# Fitting a nanobody to a WYL domain

A surface that mixes greasy side chains, charges and exposed backbone poses an awkward chemical problem: a binder must cover the nonpolar parts without leaving polar groups stripped of water and unpartnered. The target here was a WYL domain-containing protein from Kiritimatiellota, and the binder was a nanobody. All structures and outcomes came from computed predictions of the interface, and no affinity was measured.

Target: MIEQMLRQAVLGKNLIEFDYQGGTKVVEPHMVAHNMQGHILLSAWFVRGDRKFNEEGWQEYMLAGISKLKILPETFPKARFGYNPMDDRKYANIQFCL

Starting nanobody: QVKLQQSGGGLVQPGGSLRLSCAASESISGFYFMGWYRQAPGNQRELVATINSRGYIFYADSVKGRFTISRDNAKNTVYLQMNNLEPGDTAVYYCNLRVLTRGYRLIDYWGQGTQVTVSS

Predicted complex (target, then binder):
Amino acid sequence: MIEQMLRQAVLGKNLIEFDYQGGTKVVEPHMVAHNMQGHILLSAWFVRGDRKFNEEGWQEYMLAGISKLKILPETFPKARFGYNPMDDRKYANIQFCL
Amino acid sequence: QVKLQQSGGGLVQPGGSLRLSCAASESISGFYFMGWYRQAPGNQRELVATINSRGYIFYADSVKGRFTISRDNAKNTVYLQMNNLEPGDTAVYYCNLRVLTRGYRLIDYWGQGTQVTVSS
């Protein structure tokens, strides 16, 4: 369910809203991938919401920690600067990406 | 166009072993993932194991410790050794090659599928 929603949002370039570690986040979702430890991560650009210290730009969110996911009608035009899905040392698998 | 030729599979008793093979029709360069998904009747296709272009390996929790993926680069072939098979491993197993292109598109190539049946 969450993975299908994230696929829709990544491919459609929609912003998403979700709760994560006690705060609400609005981000530009770019990729869902497995790391080398087997965790599924959302790579996304933080736009607004409950900002933690140093929460700017690129963030990785564990899918297991995402709740109350909502796809927003707001869109973004293209991947943010610094997007690097070609880093073959980070990803054991990429589920979907921009 | 890359083609994937699968071999292996079959019927085995619980606790038994099988080995699957998947040969690509040509060598694959760049950033890619190669491995297996499986699909039991009435279920969605699920990821089993992959090996990426640098040799990093992922296993689904349900098969970790029982299945081993390996690669022979000279033969463009990946292998899945399945040990200690359980009835829950019964499914059609599909070889997958997933290539990440320079434009950041993921392109999937699929093998024809092979049946693995684990029954007493």

Numbering runs sequentially along each chain and follows no antibody scheme. Each candidate changed the baseline, the best binder so far.

## The three binding loops

The starting nanobody had no reliable placement on the target, so its residues had no assignable partners. The first candidate changed one in each CDR: F33V, F58K and L106F. This form was predicted to grip less tightly. Its placement was also uncertain, leaving no structural explanation.

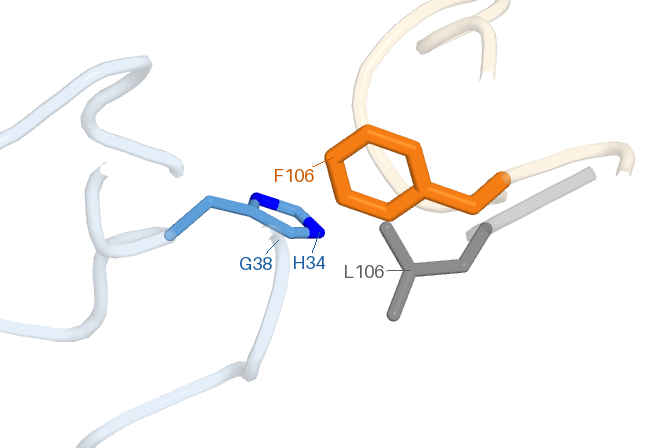
L106F near target His34 and Gly38, with the old binder laid onto the new pose and, as in all close-ups, the old side chain gray, the new one orange and target residues blue. Only one of the repeated predictions is pictured each time, with dashes for its possible hydrogen bonds; the description keeps to bonds found in a majority of the models.

L106I came alone, moving the branch point of a CDR3 side chain with no known partner. The prediction marked it as affinity-reducing. The binding mode remained unresolved, so this said little about isoleucine in a settled interface.

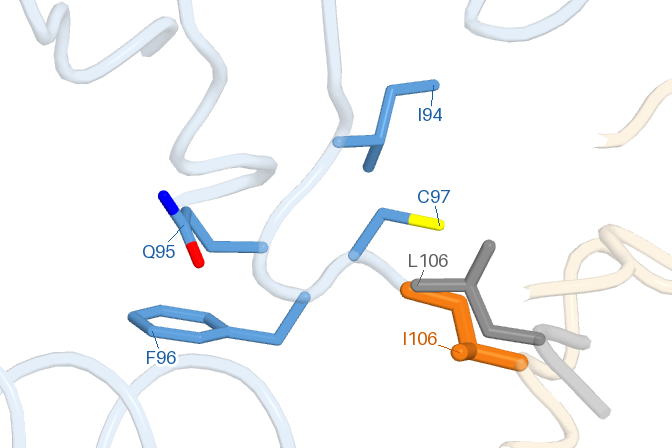
L106I beside target Ile94, Gln95, Phe96 and Cys97.

F31L and S53E shrank a CDR1 aromatic and put an acid in CDR2, again at positions without defined contacts. Together they yielded a looser predicted binder. No trustworthy complex emerged to show why.

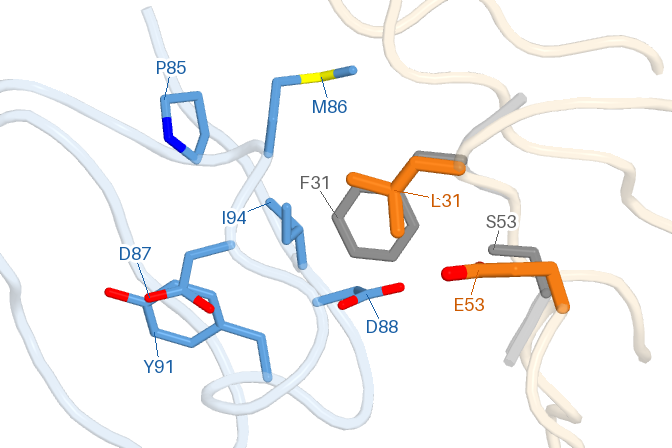
F31L and S53E with target Pro85 to Asp88, Tyr91 and Ile94.

Next came F58L in CDR2, with R98K and L100W in CDR3, none replacing a known contact. This form was predicted to grip more tightly and became the baseline, now with a credible pose. Leu58 lay against target His34, Gly38 and Ala92, while Lys98 grazed target Asn93, Ile94 and Gln95. Trp100 covered target Pro85, Met86, Ile94 and Cys97. A broad indole suits such a nonpolar patch and plausibly anchored the complex, though the three changes were not separated.

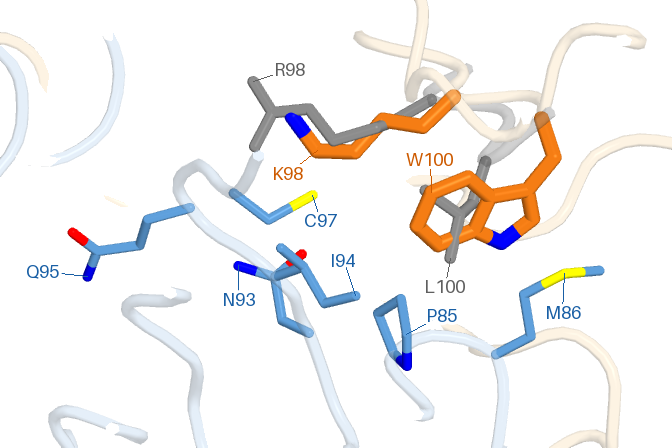
L100W and R98K with target Pro85, Met86, Asn93, Ile94, Gln95 and Cys97.

## CDR2 and the target's Asp88 loop

Binder Arg54 formed a salt bridge with target Asp88, while lying against the like-charged target Arg89. R54L removed that charge, alongside L58I at the target's His34 patch and Y104F, where the tyrosine touched target Met86. The combination was computed to be strongly affinity-reducing, and the pose dissolved. Losing the ion pair may have contributed, as may the altered branching at position 58.

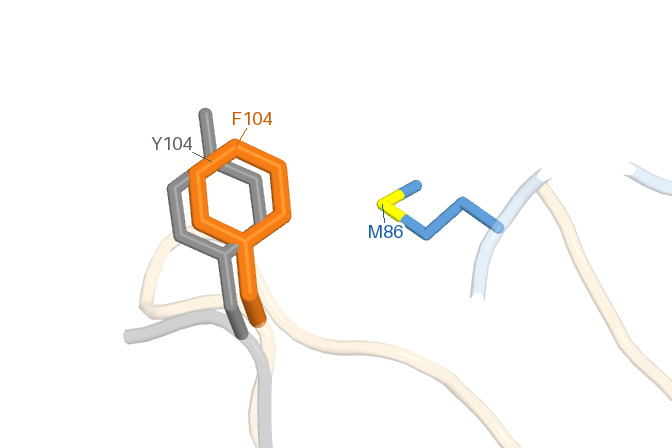
Y104F beside target Met86, with the variant laid onto the earlier design's pose.

N52W, S53R and Y56V reworked a hydrogen-bonding stretch. Binder Asn52 bonded to the backbone of target Asp88 and Tyr91 and touched Ala92, and Ser53 bonded to Asp88. Binder Tyr56 rested on target Met36 and Ala92, bonding to the methionine's backbone. The changes yielded a much looser predicted binder, with no dependable placement. Tryptophan could hardly reproduce a small amide's backbone bonds, and valine had less reach than tyrosine.

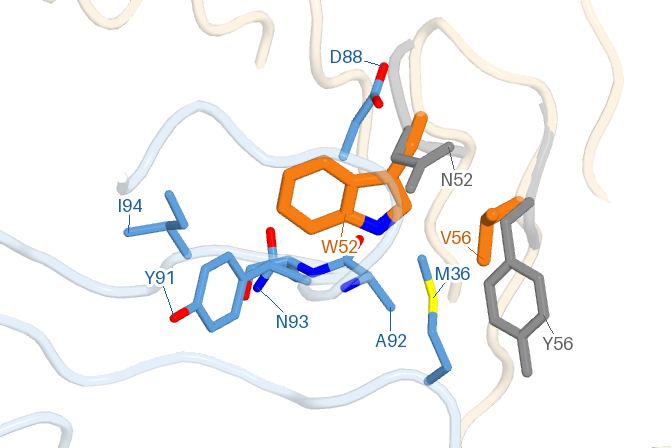
N52W and Y56V with target Met36, Asp88 and Tyr91 to Ile94, the variant laid onto the earlier design's pose.

Binder Tyr32 lay against target Met86 and Asp88 and bonded to their backbone. Y32R replaced it, while L58F and K98R restored the original residues facing the target's His34 patch and Asn93 strand. This form was predicted to grip far less tightly, and the model could no longer place it. Undoing two of the changes that first accompanied a pose was a plausible cause, but Arg32 could not be excluded.

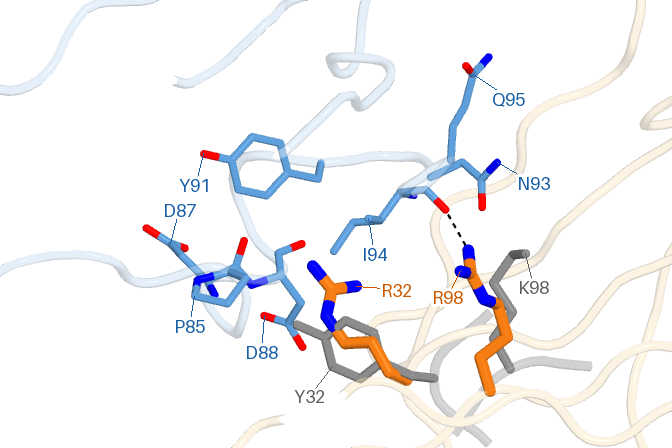
Y32R and K98R with target Pro85, Asp87, Asp88, Tyr91 and Asn93 to Gln95.

## CDR3 and the target's C-terminus

Y56F removed the hydroxyl from the ring on target Met36 and Ala92. With it came R105G, at an arginine with no steady partner, and L106I, at a leucine touching target Ile94. The set was predicted to be affinity-enhancing and was carried forward.

Phe56 kept the packing without the hydrogen bond, Gly105 brushed target Cys97 and Leu98, and Ile106 reached both Ile94 and Cys97. Binder Trp100 left those last two residues and bonded to the backbone of target Leu98. Binder Tyr32 gained a bond to the backbone of target Pro85, while Tyr104 left Met86. Glycine's flexibility may have let CDR3 reseat itself. L106I had fared badly alone in the starting nanobody, so context or its companions evidently mattered.

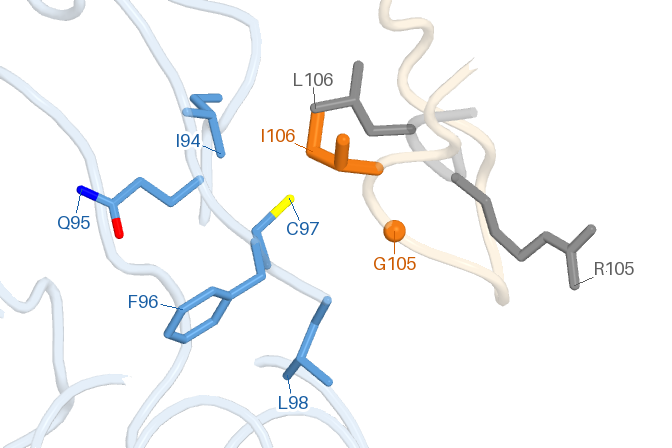
L106I and R105G along target Ile94 to Leu98.

F56H, G105A and I106L revisited those positions: the ring on target Met36 and Ala92, the glycine near Cys97 and Leu98, and the isoleucine on Ile94 and Cys97. They yielded a looser predicted binder. His56 regained the bond to the target Met36 backbone and Leu106 kept isoleucine's partners, but Ala105 lost contact. Binder Trp100 and Tyr104 recovered their earlier packing, while Tyr32 and Lys98 lost bonds to target backbone. CDR3 seemed to have slipped back, and the restored bond at position 56 did not compensate.

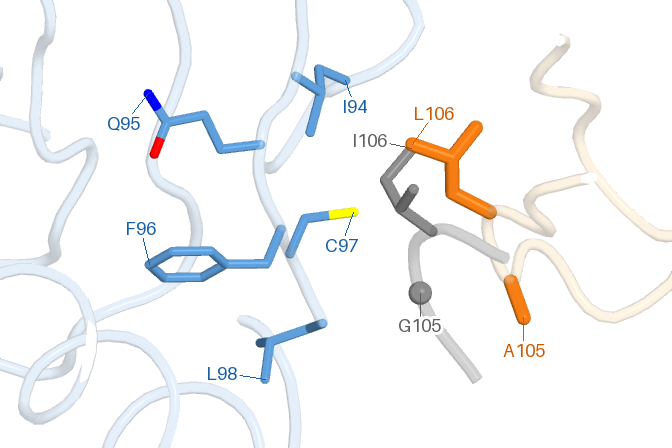
I106L and G105A along target Ile94 to Leu98.

## The polar rim around Asp88

N52Y and R54Y put aromatics in place of the asparagine bonded to the backbone of target Asp88 and Tyr91 and the arginine paired with Asp88. This form was predicted to grip much less tightly, with no convincing pose. As with tryptophan earlier, a ring at position 52 probably disrupted a close polar fit, although the charge was lost too.

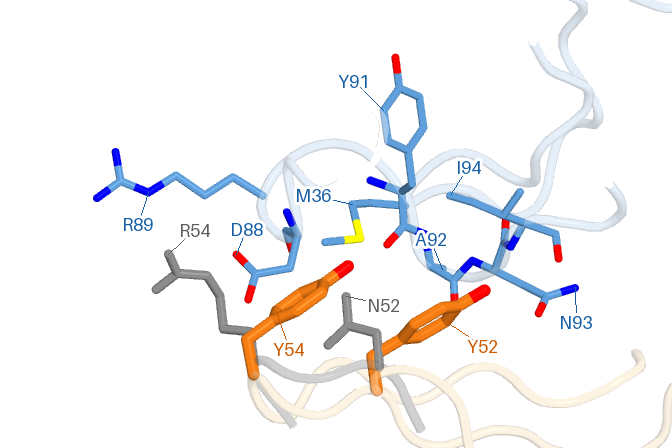
N52Y and R54Y with target Met36, Asp88, Arg89 and Tyr91 to Ile94, the variant laid onto the earlier design's pose.

Y32N shortened a well-connected tyrosine, which bonded to the backbone of target Pro85, Met86 and Asp87 and touched Met86, Asp88 and Ile94. Its companion S53R replaced the serine bonded to target Asp88. The pair was computed to be affinity-enhancing and became the baseline.

Asn32 only skimmed target Met86, and binder Lys98 lost its bond to the target Ile94 backbone, but Arg53 formed a salt bridge with Asp88. That ion pair may have outweighed the losses, perhaps using room vacated by the tyrosine. The earlier setback involving S53R had come with different companions.

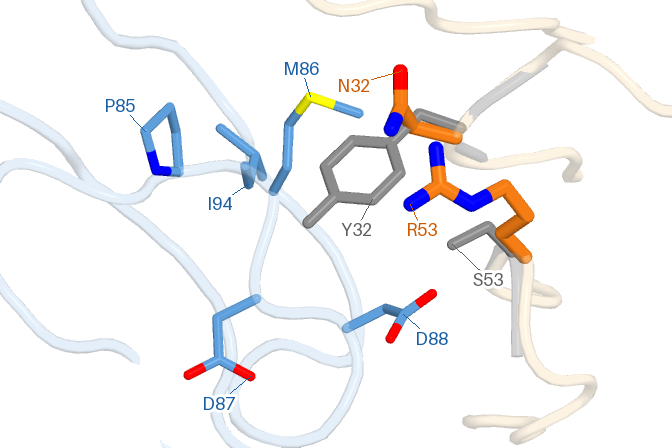
Y32N and S53R with target Pro85 to Asp88 and Ile94.

Binder Thr50 touched target Asn93, and Arg54 now lay against Asp88 and Arg89 without a salt bridge. T50F and R54Q yielded a looser predicted binder. Phe50 still met target Asn93, Gln54 kept only Asp88, and binder Lys98 regained its backbone bond. Crowding by the ring or less positive charge near the aspartate could have been responsible.

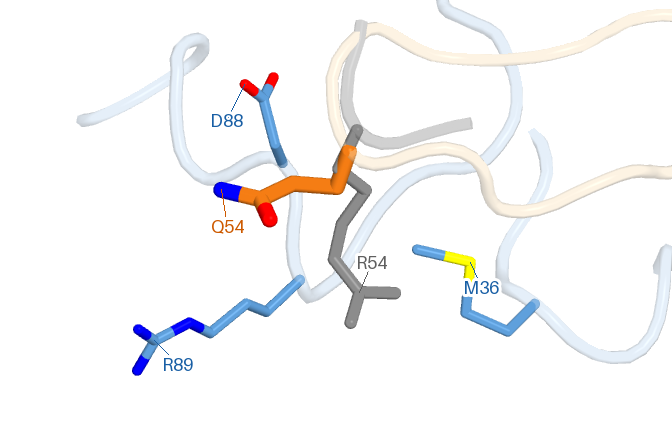
R54Q with target Met36, Asp88 and Arg89.

## The Met36 and Ala92 patch

T50I, F56W and L58T altered the threonine on target Asn93, the ring on Met36 and Ala92, and the leucine on His34, Gly38 and Ala92. This form was predicted to grip far less tightly. Ile50 kept its partner, but Trp56 held only target Met36 and Thr58 scarcely reached Ala92. The likeliest cost was uncovering this patch, which a larger ring and a short polar side chain fitted poorly.

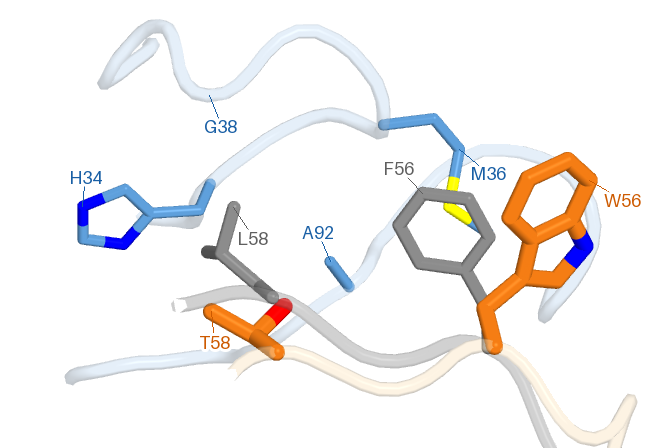
L58T and F56W with target His34, Met36, Gly38 and Ala92.

N52H, R54Y and F56V replaced the asparagine bonded to target backbone, the arginine on Asp88 and Arg89, and the ring on Met36 and Ala92. The prediction was strongly affinity-reducing. His52 touched and bonded to target Asp88 but lost Tyr91, Tyr54 touched only Asp88, and Val56 only Met36. New packing of binder Asn32 on target Met86 and binder Leu47 on target His34 apparently could not offset the weakened CDR2 fit.

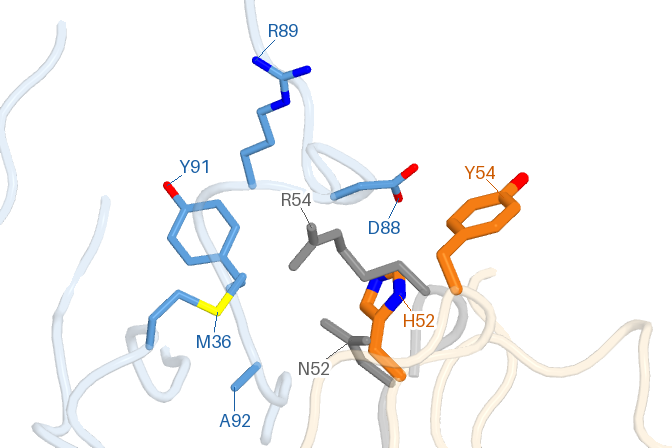
N52H and R54Y with target Met36, Asp88, Arg89, Tyr91 and Ala92.

## CDR1 and the neighbouring loops

M34R changed a binder methionine that had no steady contact with the target. It yielded a tighter predicted binder and was kept. Arg34 found no partner either, but binder Arg53 now pressed against target Asp88 and bonded to the Met86 backbone, while binder Leu58 left target Gly38. The effect was presumably indirect, and the contacts did not reveal how it arose. This position usually faces the nanobody's core, so the charge deserves caution.

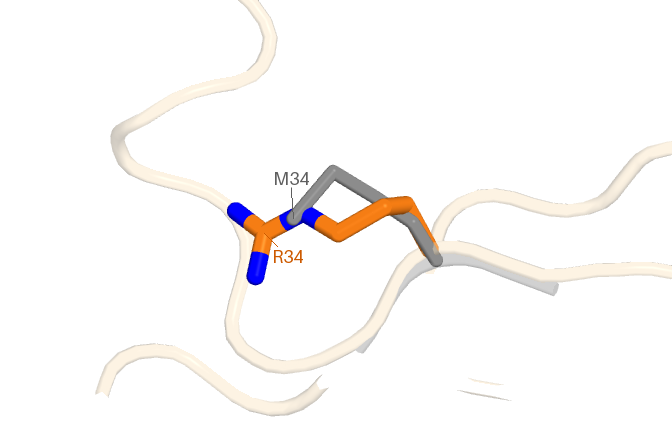
M34R, with no target residue close enough to be drawn.

G105A and I106Q replaced the glycine brushing target Cys97 and Leu98 and the isoleucine on Ile94 and Cys97. This form was predicted to grip much less tightly and could not be placed reliably. Glutamine was probably a poor cover for those nonpolar residues, and alanine again may have restricted the loop.

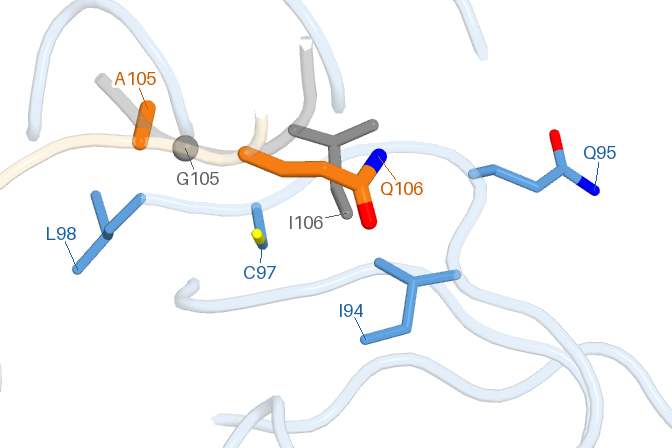
I106Q and G105A with target Ile94, Gln95, Cys97 and Leu98.

R53Y removed the arginine engaging target Asp88 and Met86. It came with L58M, at the leucine on target His34 and Ala92, and K98H, at the lysine grazing Asn93 to Gln95. The set was computed to be strongly affinity-reducing, with no settled pose. The missing salt bridge was one suspect, though every departure from Leu58 had also accompanied a large predicted loss.

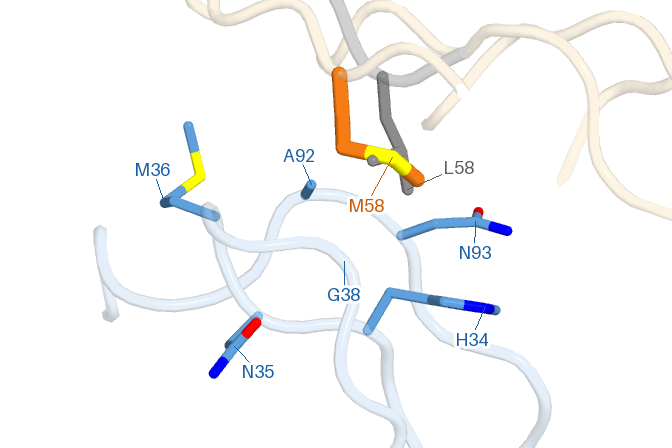
L58M with target His34 to Met36, Gly38, Ala92 and Asn93.

F33R, F56Y and W100L changed the binder's main aromatics. Phe33 covered target Ala92, Asn93 and Ile94, and Phe56 lay on Met36 and Ala92. Trp100 rested on target Pro85 and Met86 and bonded to the Leu98 backbone. The changes yielded a far looser predicted binder, without a credible placement. Putting a charge against a largely nonpolar strand while shrinking the indole probably removed too much hydrophobic contact.

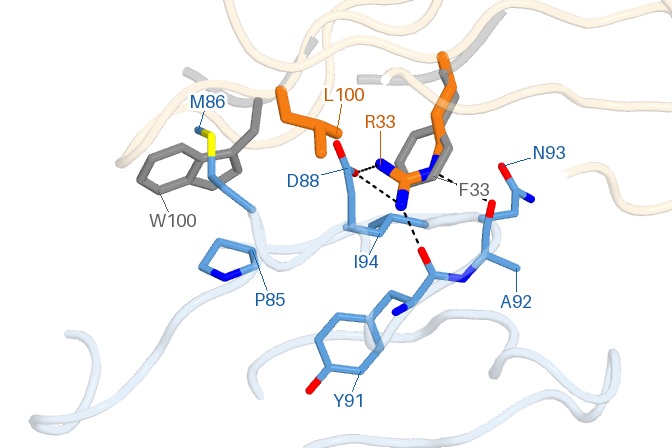
F33R and W100L with target Pro85, Met86, Asp88 and Tyr91 to Ile94.

F56Y and W100L were also tried, from the same contacts, with I106A, which trimmed the isoleucine on target Ile94 and Cys97. This form was predicted to grip much less tightly, although it kept a pose. Tyr56 regained its bond to the target Met36 backbone. Leu100 touched target Pro85, Met86 and Ile94 but lost the Leu98 bond, Ala106 only grazed Cys97, and binder Arg53 lost its backbone bond. Smaller CDR3 side chains likely left the hydrophobic surface poorly filled.

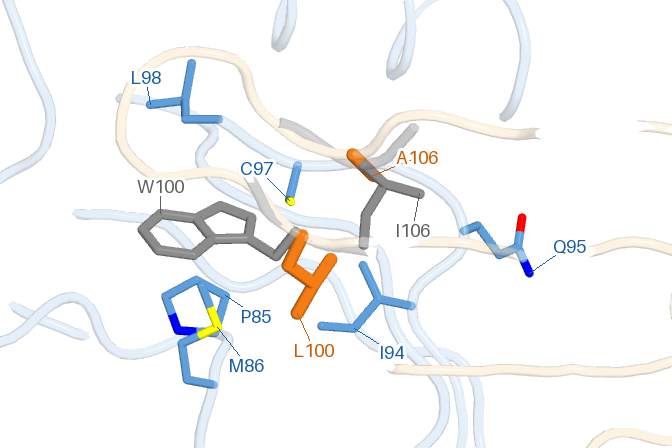
W100L and I106A with target Pro85, Met86 and Ile94 to Leu98.

## What the target asks of a binder

The best design was the baseline reached with M34R, which also carried Y32N, S53R, Y56F, F58L, R98K, L100W, R105G and L106I. It had a confidently modelled interface and was predicted to bind far better than the start.

Final nanobody: QVKLQQSGGGLVQPGGSLRLSCAASESISGFNFRGWYRQAPGNQRELVATINRRGFILYADSVKGRFTISRDNAKNTVYLQMNNLEPGDTAVYYCNLKVWTRGYGIIDYWGQGTQVTVSS

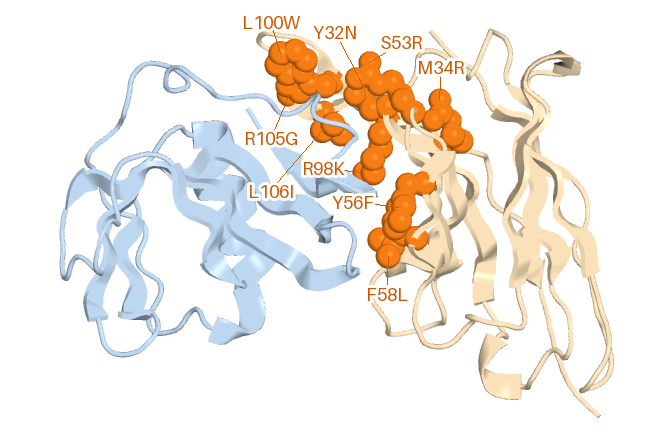
The final complex, with the target pale blue, the binder pale orange and side chains that differ from the start as orange spheres.

Most changes came in groups, so preferences at single positions remain inferences. The predictions favored well-fitted nonpolar side chains on the binder: Phe33 over target Ala92 to Ile94, Phe56 on Met36 and Ala92, Leu58 on His34 and Ala92, Trp100 on Pro85 and Met86, and Ile106 on Ile94 and Cys97, with a flexible Gly105 beside it.

Around the target's Asp88 loop they favored polar partners: a compact Asn52 for the backbone, Arg53 for the salt bridge and Arg54 alongside. A small Thr50 suited target Asn93, and binder Arg34 helped without direct contact.

They disfavored rings at binder positions 52 to 54, extra bulk at 50, and smaller or more polar replacements for the hydrophobic anchors. Restoring a hydrogen bond at position 56 never rescued a candidate, which suggests that fit mattered more here than adding polar contacts.